# A nanobody against an ArnR1-like winged helix-turn-helix protein

The target is an ArnR1-like winged helix-turn-helix domain-containing protein from Bacteroidota.

Target sequence, possibly a single domain of the protein: MDNKYTTLHTLAEISQEAPNPVQYLCTPREMILHSTFDWDLIHKHLTDLEAEGLVKVIKADTFLYTITQSGLDKISASQQKPAKELLLSFKDEVISK

Starting nanobody, numbered sequentially along its chain: EVQLQASGGGFVQPGGSLRLSCAASGSTSSISSMGWFRQAPGKEREFVSAIGLGGYGDSYYADSVKGRFTISRDNSKNTVYLQMNSLRAEDTATYYCAPMGVSIYDDDYAYWGQGTQVTVSS

Predicted complex (target, then binder):
């Protein structure tokens, strides 16, 4: 299964704009805009991640995705910088030029 | 913890209207979304509607209620409303409010509270 944890990382980055990331309601449009994967793959990743308890999926008039605390913990346990720090590092590099 | 209290239920005839309220208390500064859920006797709890409270503020609805129910909030992000119009017998349930991200299968009464009863009599 290609890079489903990259998709988890993207959801975590988007969700961290909220004061409580596990309550952020993320949409398919937001995932598509912030991912290099096509929608069929993003959707498959999010479904697999829900089965692992790392994401919750709610079908409303659109799909709604929330990261779980286990999902946030999974990102931290990767021993990589948190997604927000990685994004800021990229932005700092670009901006300072 | 955040404490949420749903209120405003009652008895109504089919085609009638009710407005539910969800008041938040406790550590409310961290609330980023609010949702309405419902559970009829012998059925599983199901999603009804949600509203994002941060920079978005978009509203979302289950297909079964879209066009009939409207979620909204007061000038404070700590109080959310559900306007229910064109009510049907199938809408009879106990209605709960909670931040999104909770499991609908979690039966922790302290988390869900007592809810508010809506009864649509045929």
């Amino acid at each position: 299964m290609d890079n489903k944890y990259t998709t988890l990382h993207t959801l975590a980055e988007i969700s961290q704009e909220a004061p409580n990331p596990v309550q952020y309601l993320c949409t398919p449009r937001e995932m598509i805009l912030h991912s290099t994967f096509d929608w069929d793959l993003i959707h498959k990743h999010l479904t697999d991640l829900e089965a692992e308890g790392l994401v919750k999926v709610i079908k409303a008039d659109t799909f709604l995705y929330t990261i779980t605390q286990s999902g946030l913990d999974k990102i931290s346990a990767s021993q990589q910088k948190p997604a927000k720090e990685l994004l800021l590092s990229f932005k700092d590099e670009v901006i300072s030029k | 913890e955040v404490q949420l209290q749903a209120s405003g239920g009652g008895f109504v005839q089919p085609g009638g209207s009710l407005r539910l309220s969800c008041a938040a208390s406790g550590s409310t500064s961290s609330i980023s979304s609010m949702g309405w859920f419902r559970q009829a006797p012998g059925k599983e709890r199901e999603f009804v509607s949600a509203i994002g409270l941060g920079g978005y503020g978009d509203s979302y609805y289950a297909d079964s209620v879209k066009g009939r129910f409207t979620i909204s909030r007061d000038n404070s992000k700590n109080t959310v409303y559900l306007q229910m119009n064109s009510l049907r017998a199938e809408d009879t349930a106990t209605y709960y409010c909670a931040p999104m991200g909770v499991s609908i299968y979690d039966d922790d009464y302290a988390y869900w509270g007592q809810g508010t009863q809506v009864t649509v009599s045929s």

All structures and effects on binding described here were computed, and none has been tested by experiment.

## CDR3 and CDR1 around the target's Q23

The first candidate carried P99K in the binder's CDR3, where proline lay against the target's Q23. Owing to this change, the predicted complex weakened sharply. No reliable pose emerged, and the starting design was kept. Proline is compact and restrains the backbone, so a long, charged lysine may have both crowded Q23 and loosened the loop.

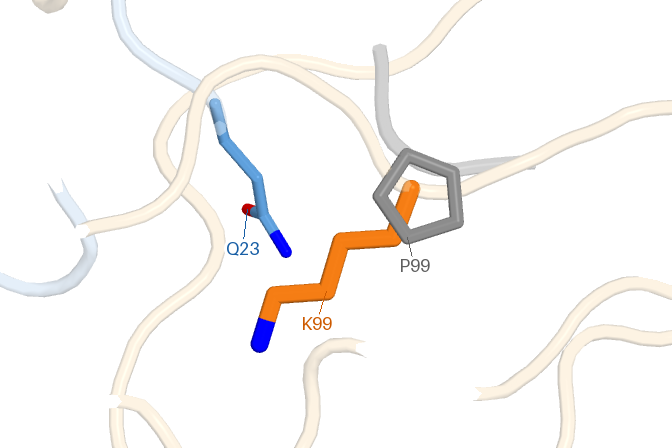
P99K overlaid on the earlier design's pose beside the target's Q23, with the old side chain in gray, the new one in orange and the target in blue. Dashes in these pictures mark polar contacts in a single prediction; some don't hold up in repeat predictions, and the text doesn't count them.

The next candidate combined S30T in CDR1 with G101V in CDR3. S30 only grazed the target's P19, N20 and Q23, while G101 brushed its V22 and T66. The modeled complex suggested that the pair loosened binding, and neither change was retained. T30 kept serine's faint contacts, and V101 settled against Q23. A branched side chain may have strained a loop that relied on glycine's flexibility, although the two changes were not separated.

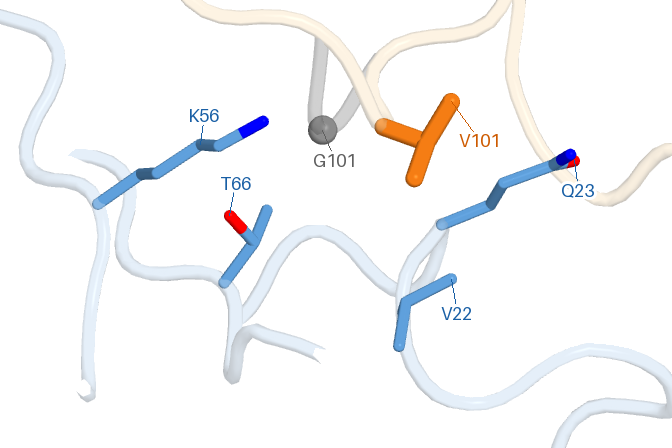
G101V with the target's V22, Q23, K56 and T66.

S32F replaced a CDR1 serine that hydrogen-bonded to the backbone of the target's N20, lay against Q23, and bonded to Q23 through its own backbone. In terms of predicted binding, the change left the binder inferior to the starting design. Phenylalanine touched the target's A18, P19, Q23 and Y24 and kept the backbone bond to Q23, but the bond to N20 disappeared. The broader contact apparently did not make up for losing a well-placed hydroxyl, and serine stayed.

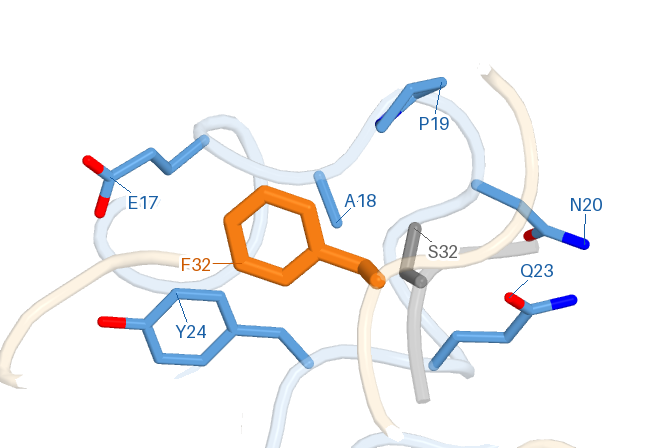
S32F with the target's E17, A18, P19, N20, Q23 and Y24.

Another candidate paired S30K, at the serine skimming the target's P19, N20 and Q23, with S32G, at the serine bonded to N20 and Q23. Binding dropped steeply, per the model, which could not place the binder with confidence. Glycine removed the same hydroxyl that phenylalanine had, and may also have made CDR1 too mobile. The new lysine could have contributed as well. Both changes were discarded.

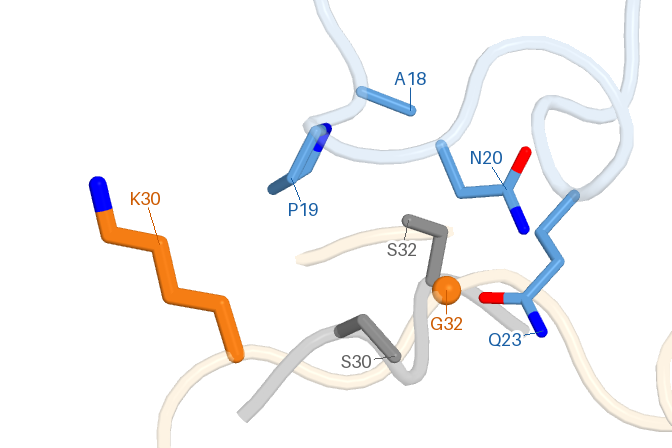
S32G and S30K with the target's A18, P19, N20 and Q23.

## Lightly engaged positions in the CDR loops

V102Q altered a CDR3 valine that made only glancing contact with the target's K56. The change was expected to raise affinity, and this candidate became the best design so far. Q102 rested against the target's T68 and formed a hydrogen bond with the backbone of Q69. Glutamine is longer than valine and ends in a polar amide, which probably let it reach a polar patch that valine could not use.

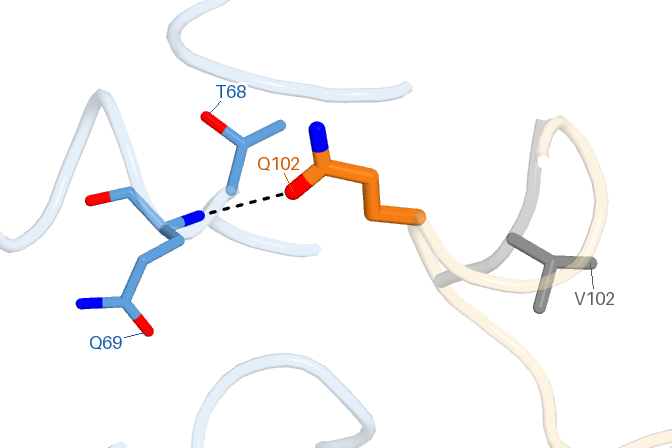
V102Q with the target's T68 and Q69.

On that background came G52N, at a CDR2 glycine that scarcely met the target's L25. With this change, predicted affinity rose, and N52 was carried forward alongside Q102. The asparagine nestled against the target's Y24 and L25 and hydrogen-bonded to the L25 backbone. It seems to have filled a small vacancy while supplying a partner for a main-chain polar group.

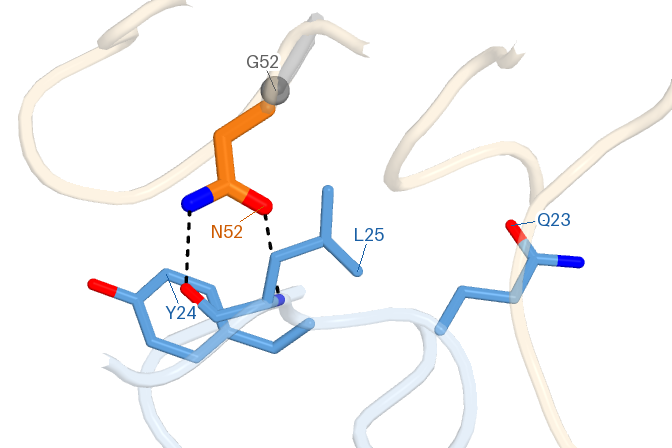
G52N with the target's Q23, Y24 and L25.

The following candidate brought I31H in CDR1 together with G55L in CDR2. I31 lightly touched the target's Q23, and G55 had no lasting contact with the target. Owing to these changes, the modeled complex strengthened, and both entered the best design so far. H31 lay against Q23 and hydrogen-bonded to it, whereas L55 remained out of steady contact. Histidine is the more obvious explanation, since its ring nitrogens can pair with a glutamine amide, but an indirect effect of L55 could not be excluded.

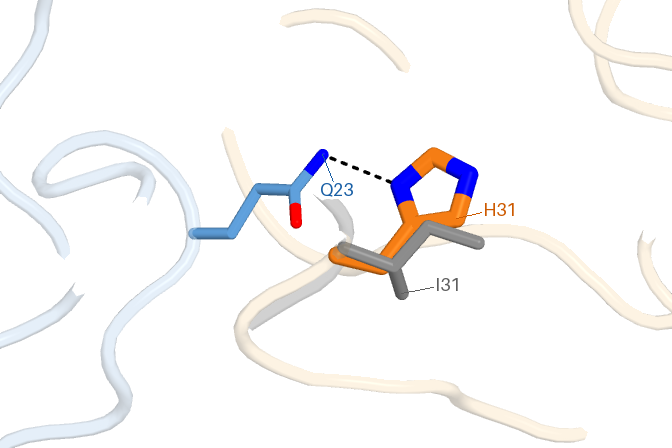
I31H beside the target's Q23.

## Around the target's L25 and I58

P99S and M100W changed neighboring CDR3 residues: the proline against the target's Q23 and the methionine against its L25. The modeled complex suggested that they greatly loosened binding relative to the best design so far, so both were dropped. S99 hardly reached Q23, while W100 touched L25 and also the target's I58. Farther along the loop, the binder's Q102 and Y105 lost the contacts they had by then made with the target's K56. Losing proline's rigidity, adding tryptophan's bulk, or both may have shifted CDR3.

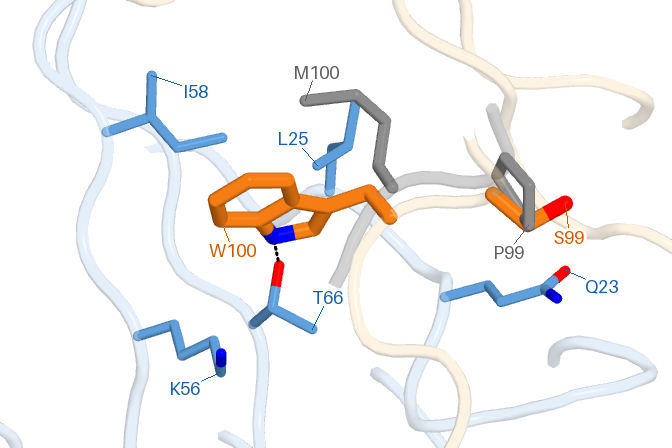
M100W and P99S with the target's Q23, L25, K56, I58 and T66.

Next, N52F was combined with I104L. The binder's N52 sat against the target's Y24 and L25 and bonded to the L25 backbone, while I104 in CDR3 just brushed the target's I58. In terms of predicted binding, this candidate was far inferior to the best design so far, and it was set aside without a dependable pose. A phenyl ring cannot replace asparagine's hydrogen bond and may have been too large for the site, though the part played by I104L remained unknown.

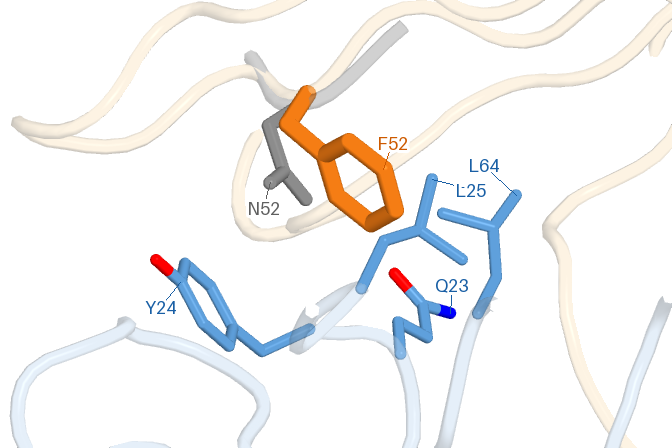
N52F overlaid on the earlier design's pose, with the target's Y24, Q23, L25 and L64.

## The rim of the interface

S30D was tried alone, at the CDR1 serine that grazed the target's P19, N20 and Q23. Binding held roughly steady, per the model, and S30 was retained. Aspartate still skimmed P19 and N20 but no longer Q23. The position was probably peripheral enough to accept a negative charge without profiting from it.

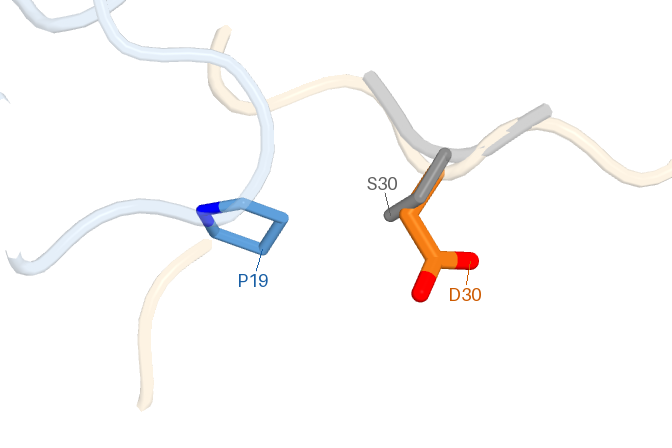
S30D beside the target's P19.

H31I and Q102V then restored two starting residues. H31 had been bonded to the target's Q23, and Q102 had rested against its K56 and T68 while bonding to the Q69 backbone. The double reversal was expected to lower affinity, so H31 and Q102 stayed. I31 and V102 kept only faint contact with Q23 and K56, respectively. The binder's S32 no longer pressed against Q23, nor Y105 against K56. New backbone hydrogen bonds, from the binder's S33 to Q23 and from G101 to K56, apparently did not compensate. The result supported the two polar residues as a pair without measuring the share of either.

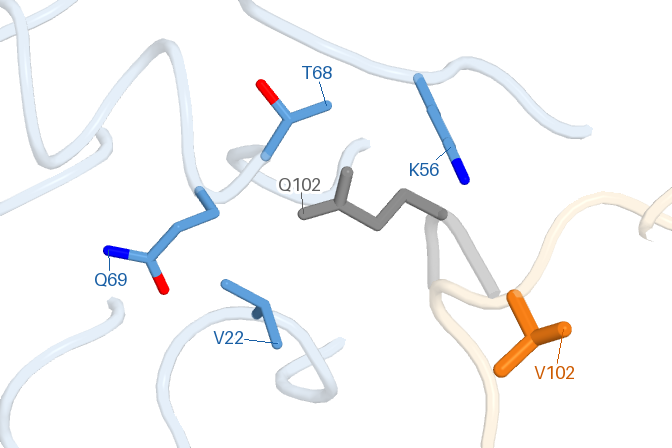
Q102V with the target's V22, K56, T68 and Q69.

L55P changed the CDR2 leucine that had no persistent contact with the target. With this change, predicted affinity stayed about where it was, and leucine was kept. Proline made no steady contact either, consistent with a side chain that mattered little. The bond from the binder's Q102 to the target's Q69 backbone vanished, which suggested that this bond alone was not decisive.

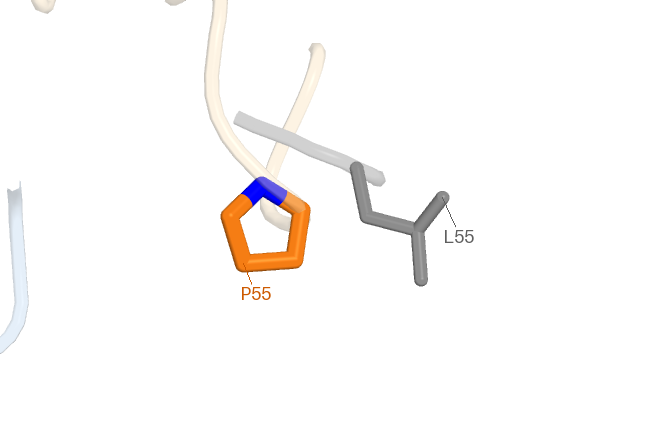
L55P, with no target residue near enough to be drawn.

## CDR2 and CDR3 along the target's V22 to L25

N52D exchanged the amide lying against the target's Y24 and L25, and bonded to the L25 backbone, for a carboxylate. Owing to this change, the predicted complex weakened severely, with no credible pose, and N52 remained. Aspartate has nearly the same shape as asparagine, but it is charged and normally cannot donate a hydrogen bond. The site may have needed a donor for a backbone carbonyl, or may have penalized a partly buried charge.

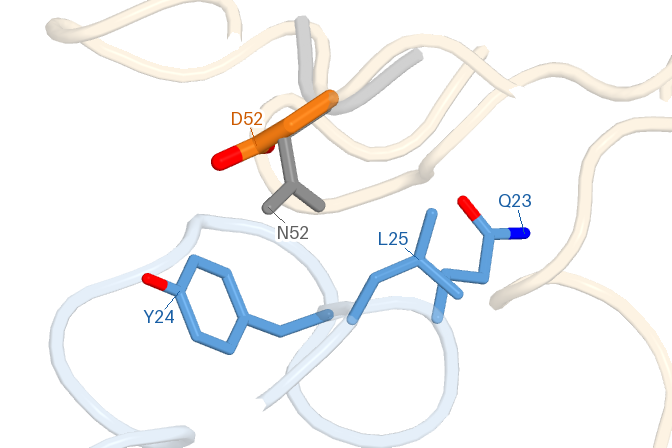
N52D overlaid on the earlier design's pose, with the target's Q23, Y24 and L25.

N52L put a hydrocarbon side chain in place of the same asparagine beside the target's Y24 and L25. The modeled complex suggested much looser binding than in the best design so far, and again no trustworthy pose appeared. Leucine, which was not kept, may have covered the L25 backbone without offering it a polar partner. Taking the variants together, the site seemed to tolerate glycine's empty space and reward a neutral amide, while disfavoring acidic or bulky nonpolar groups.

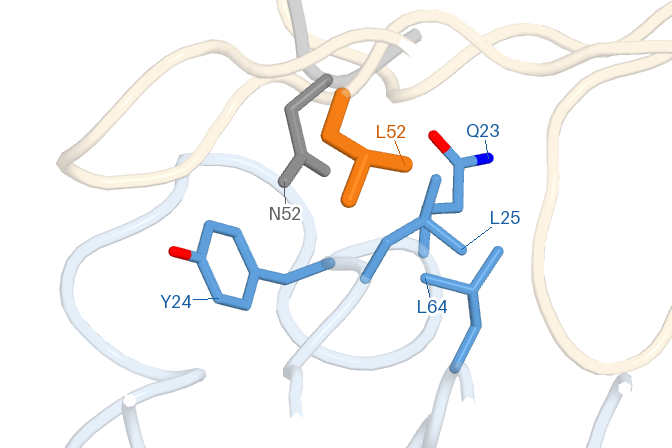
N52L overlaid on the earlier design's pose, with the target's Q23, Y24, L25 and L64.

G101R added a long, positive side chain at the CDR3 glycine that brushed the target's V22 and T66. In terms of binding, it presumably made the binder inferior to the best design so far, and glycine was retained. R101 lay against the target's V22 and Q23, and the binder's I104 gained contact with I58, but Q102 lost its bond to the Q69 backbone. As in the valine-containing candidate, a side chain here may have pushed the loop out of its preferred shape.

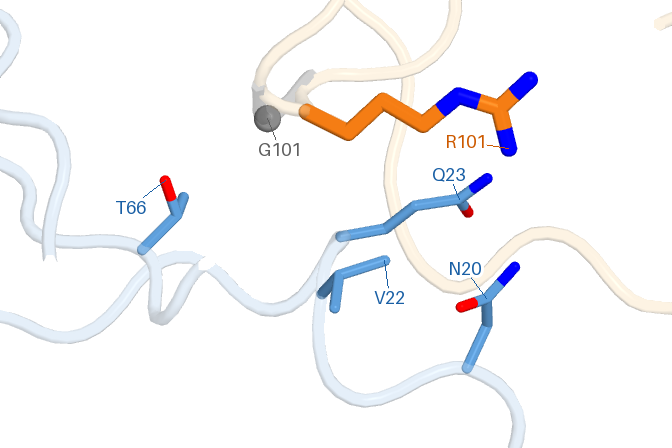
G101R with the target's N20, V22, Q23 and T66.

M100S shortened the CDR3 residue that rested against the target's L25. When it was tried, binding dropped heavily, per the model, and methionine was kept. Serine still touched L25, yet the binder's Q102 lost its contacts with the target's K56 and T68 and its bond to Q69. The tryptophan-containing candidate had also disturbed Q102, so methionine's flexible, medium-sized side chain may have helped seat the rest of the loop.

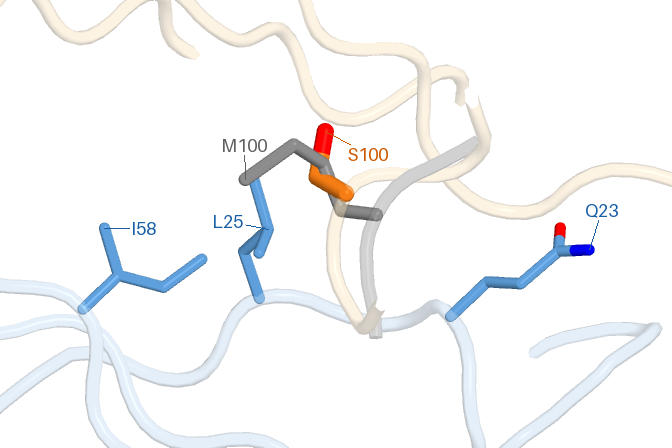
M100S with the target's Q23, L25 and I58.

## The interface as a whole

The best design overall carried I31H, G52N, G55L and V102Q. It was predicted to bind far better than the starting nanobody, with a confidently modeled interface.

Its sequence: EVQLQASGGGFVQPGGSLRLSCAASGSTSSHSSMGWFRQAPGKEREFVSAINLGLYGDSYYADSVKGRFTISRDNSKNTVYLQMNSLRAEDTATYYCAPMGQSIYDDDYAYWGQGTQVTVSS

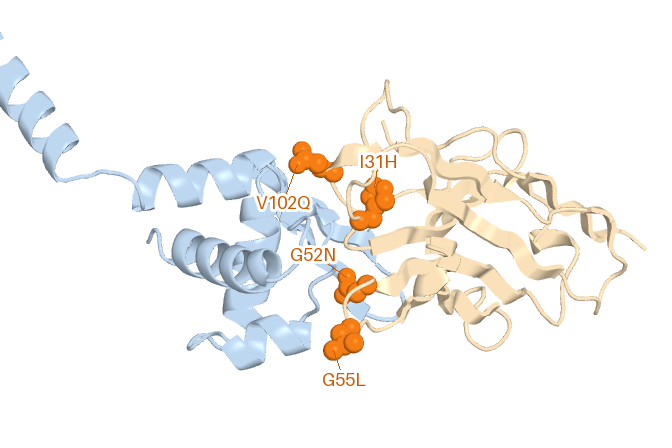
The whole final complex, with the target in pale blue, the binder in pale orange and the side chains that differ from the start as orange spheres.

The predictions favor a binder that meets the target's N20 to L25 stretch with compact, neutral hydrogen-bonding side chains. These were H31 for the target's Q23, S32 and S33 for the backbones of N20 and Q23, and N52 for the backbone of L25. In CDR3, they favor a rigid P99 against Q23, a flexible, nonpolar M100 against L25, no side chain at 101, and a long, polar Q102 reaching K56, T68 and Q69. The binder's Y105 also lay against K56 and bonded to the V57 backbone.

The framework supplied contacts that no candidate tested. Its aromatic F47 covered the target's I58 and A60, and Y60 covered L25, T27, T62 and L64. The target's D61 was held by backbone hydrogen bonds from the binder's Y61 and a salt bridge from K66.

Binder positions 30 and 55 each accepted a single change with little predicted effect. The predictions argue against replacing P99 or M100, adding bulk at 32 or 101, or putting an acidic or large nonpolar residue at 52. Against this target, they favor small, well-matched polar contacts and an undisturbed CDR3 over simply touching more surface.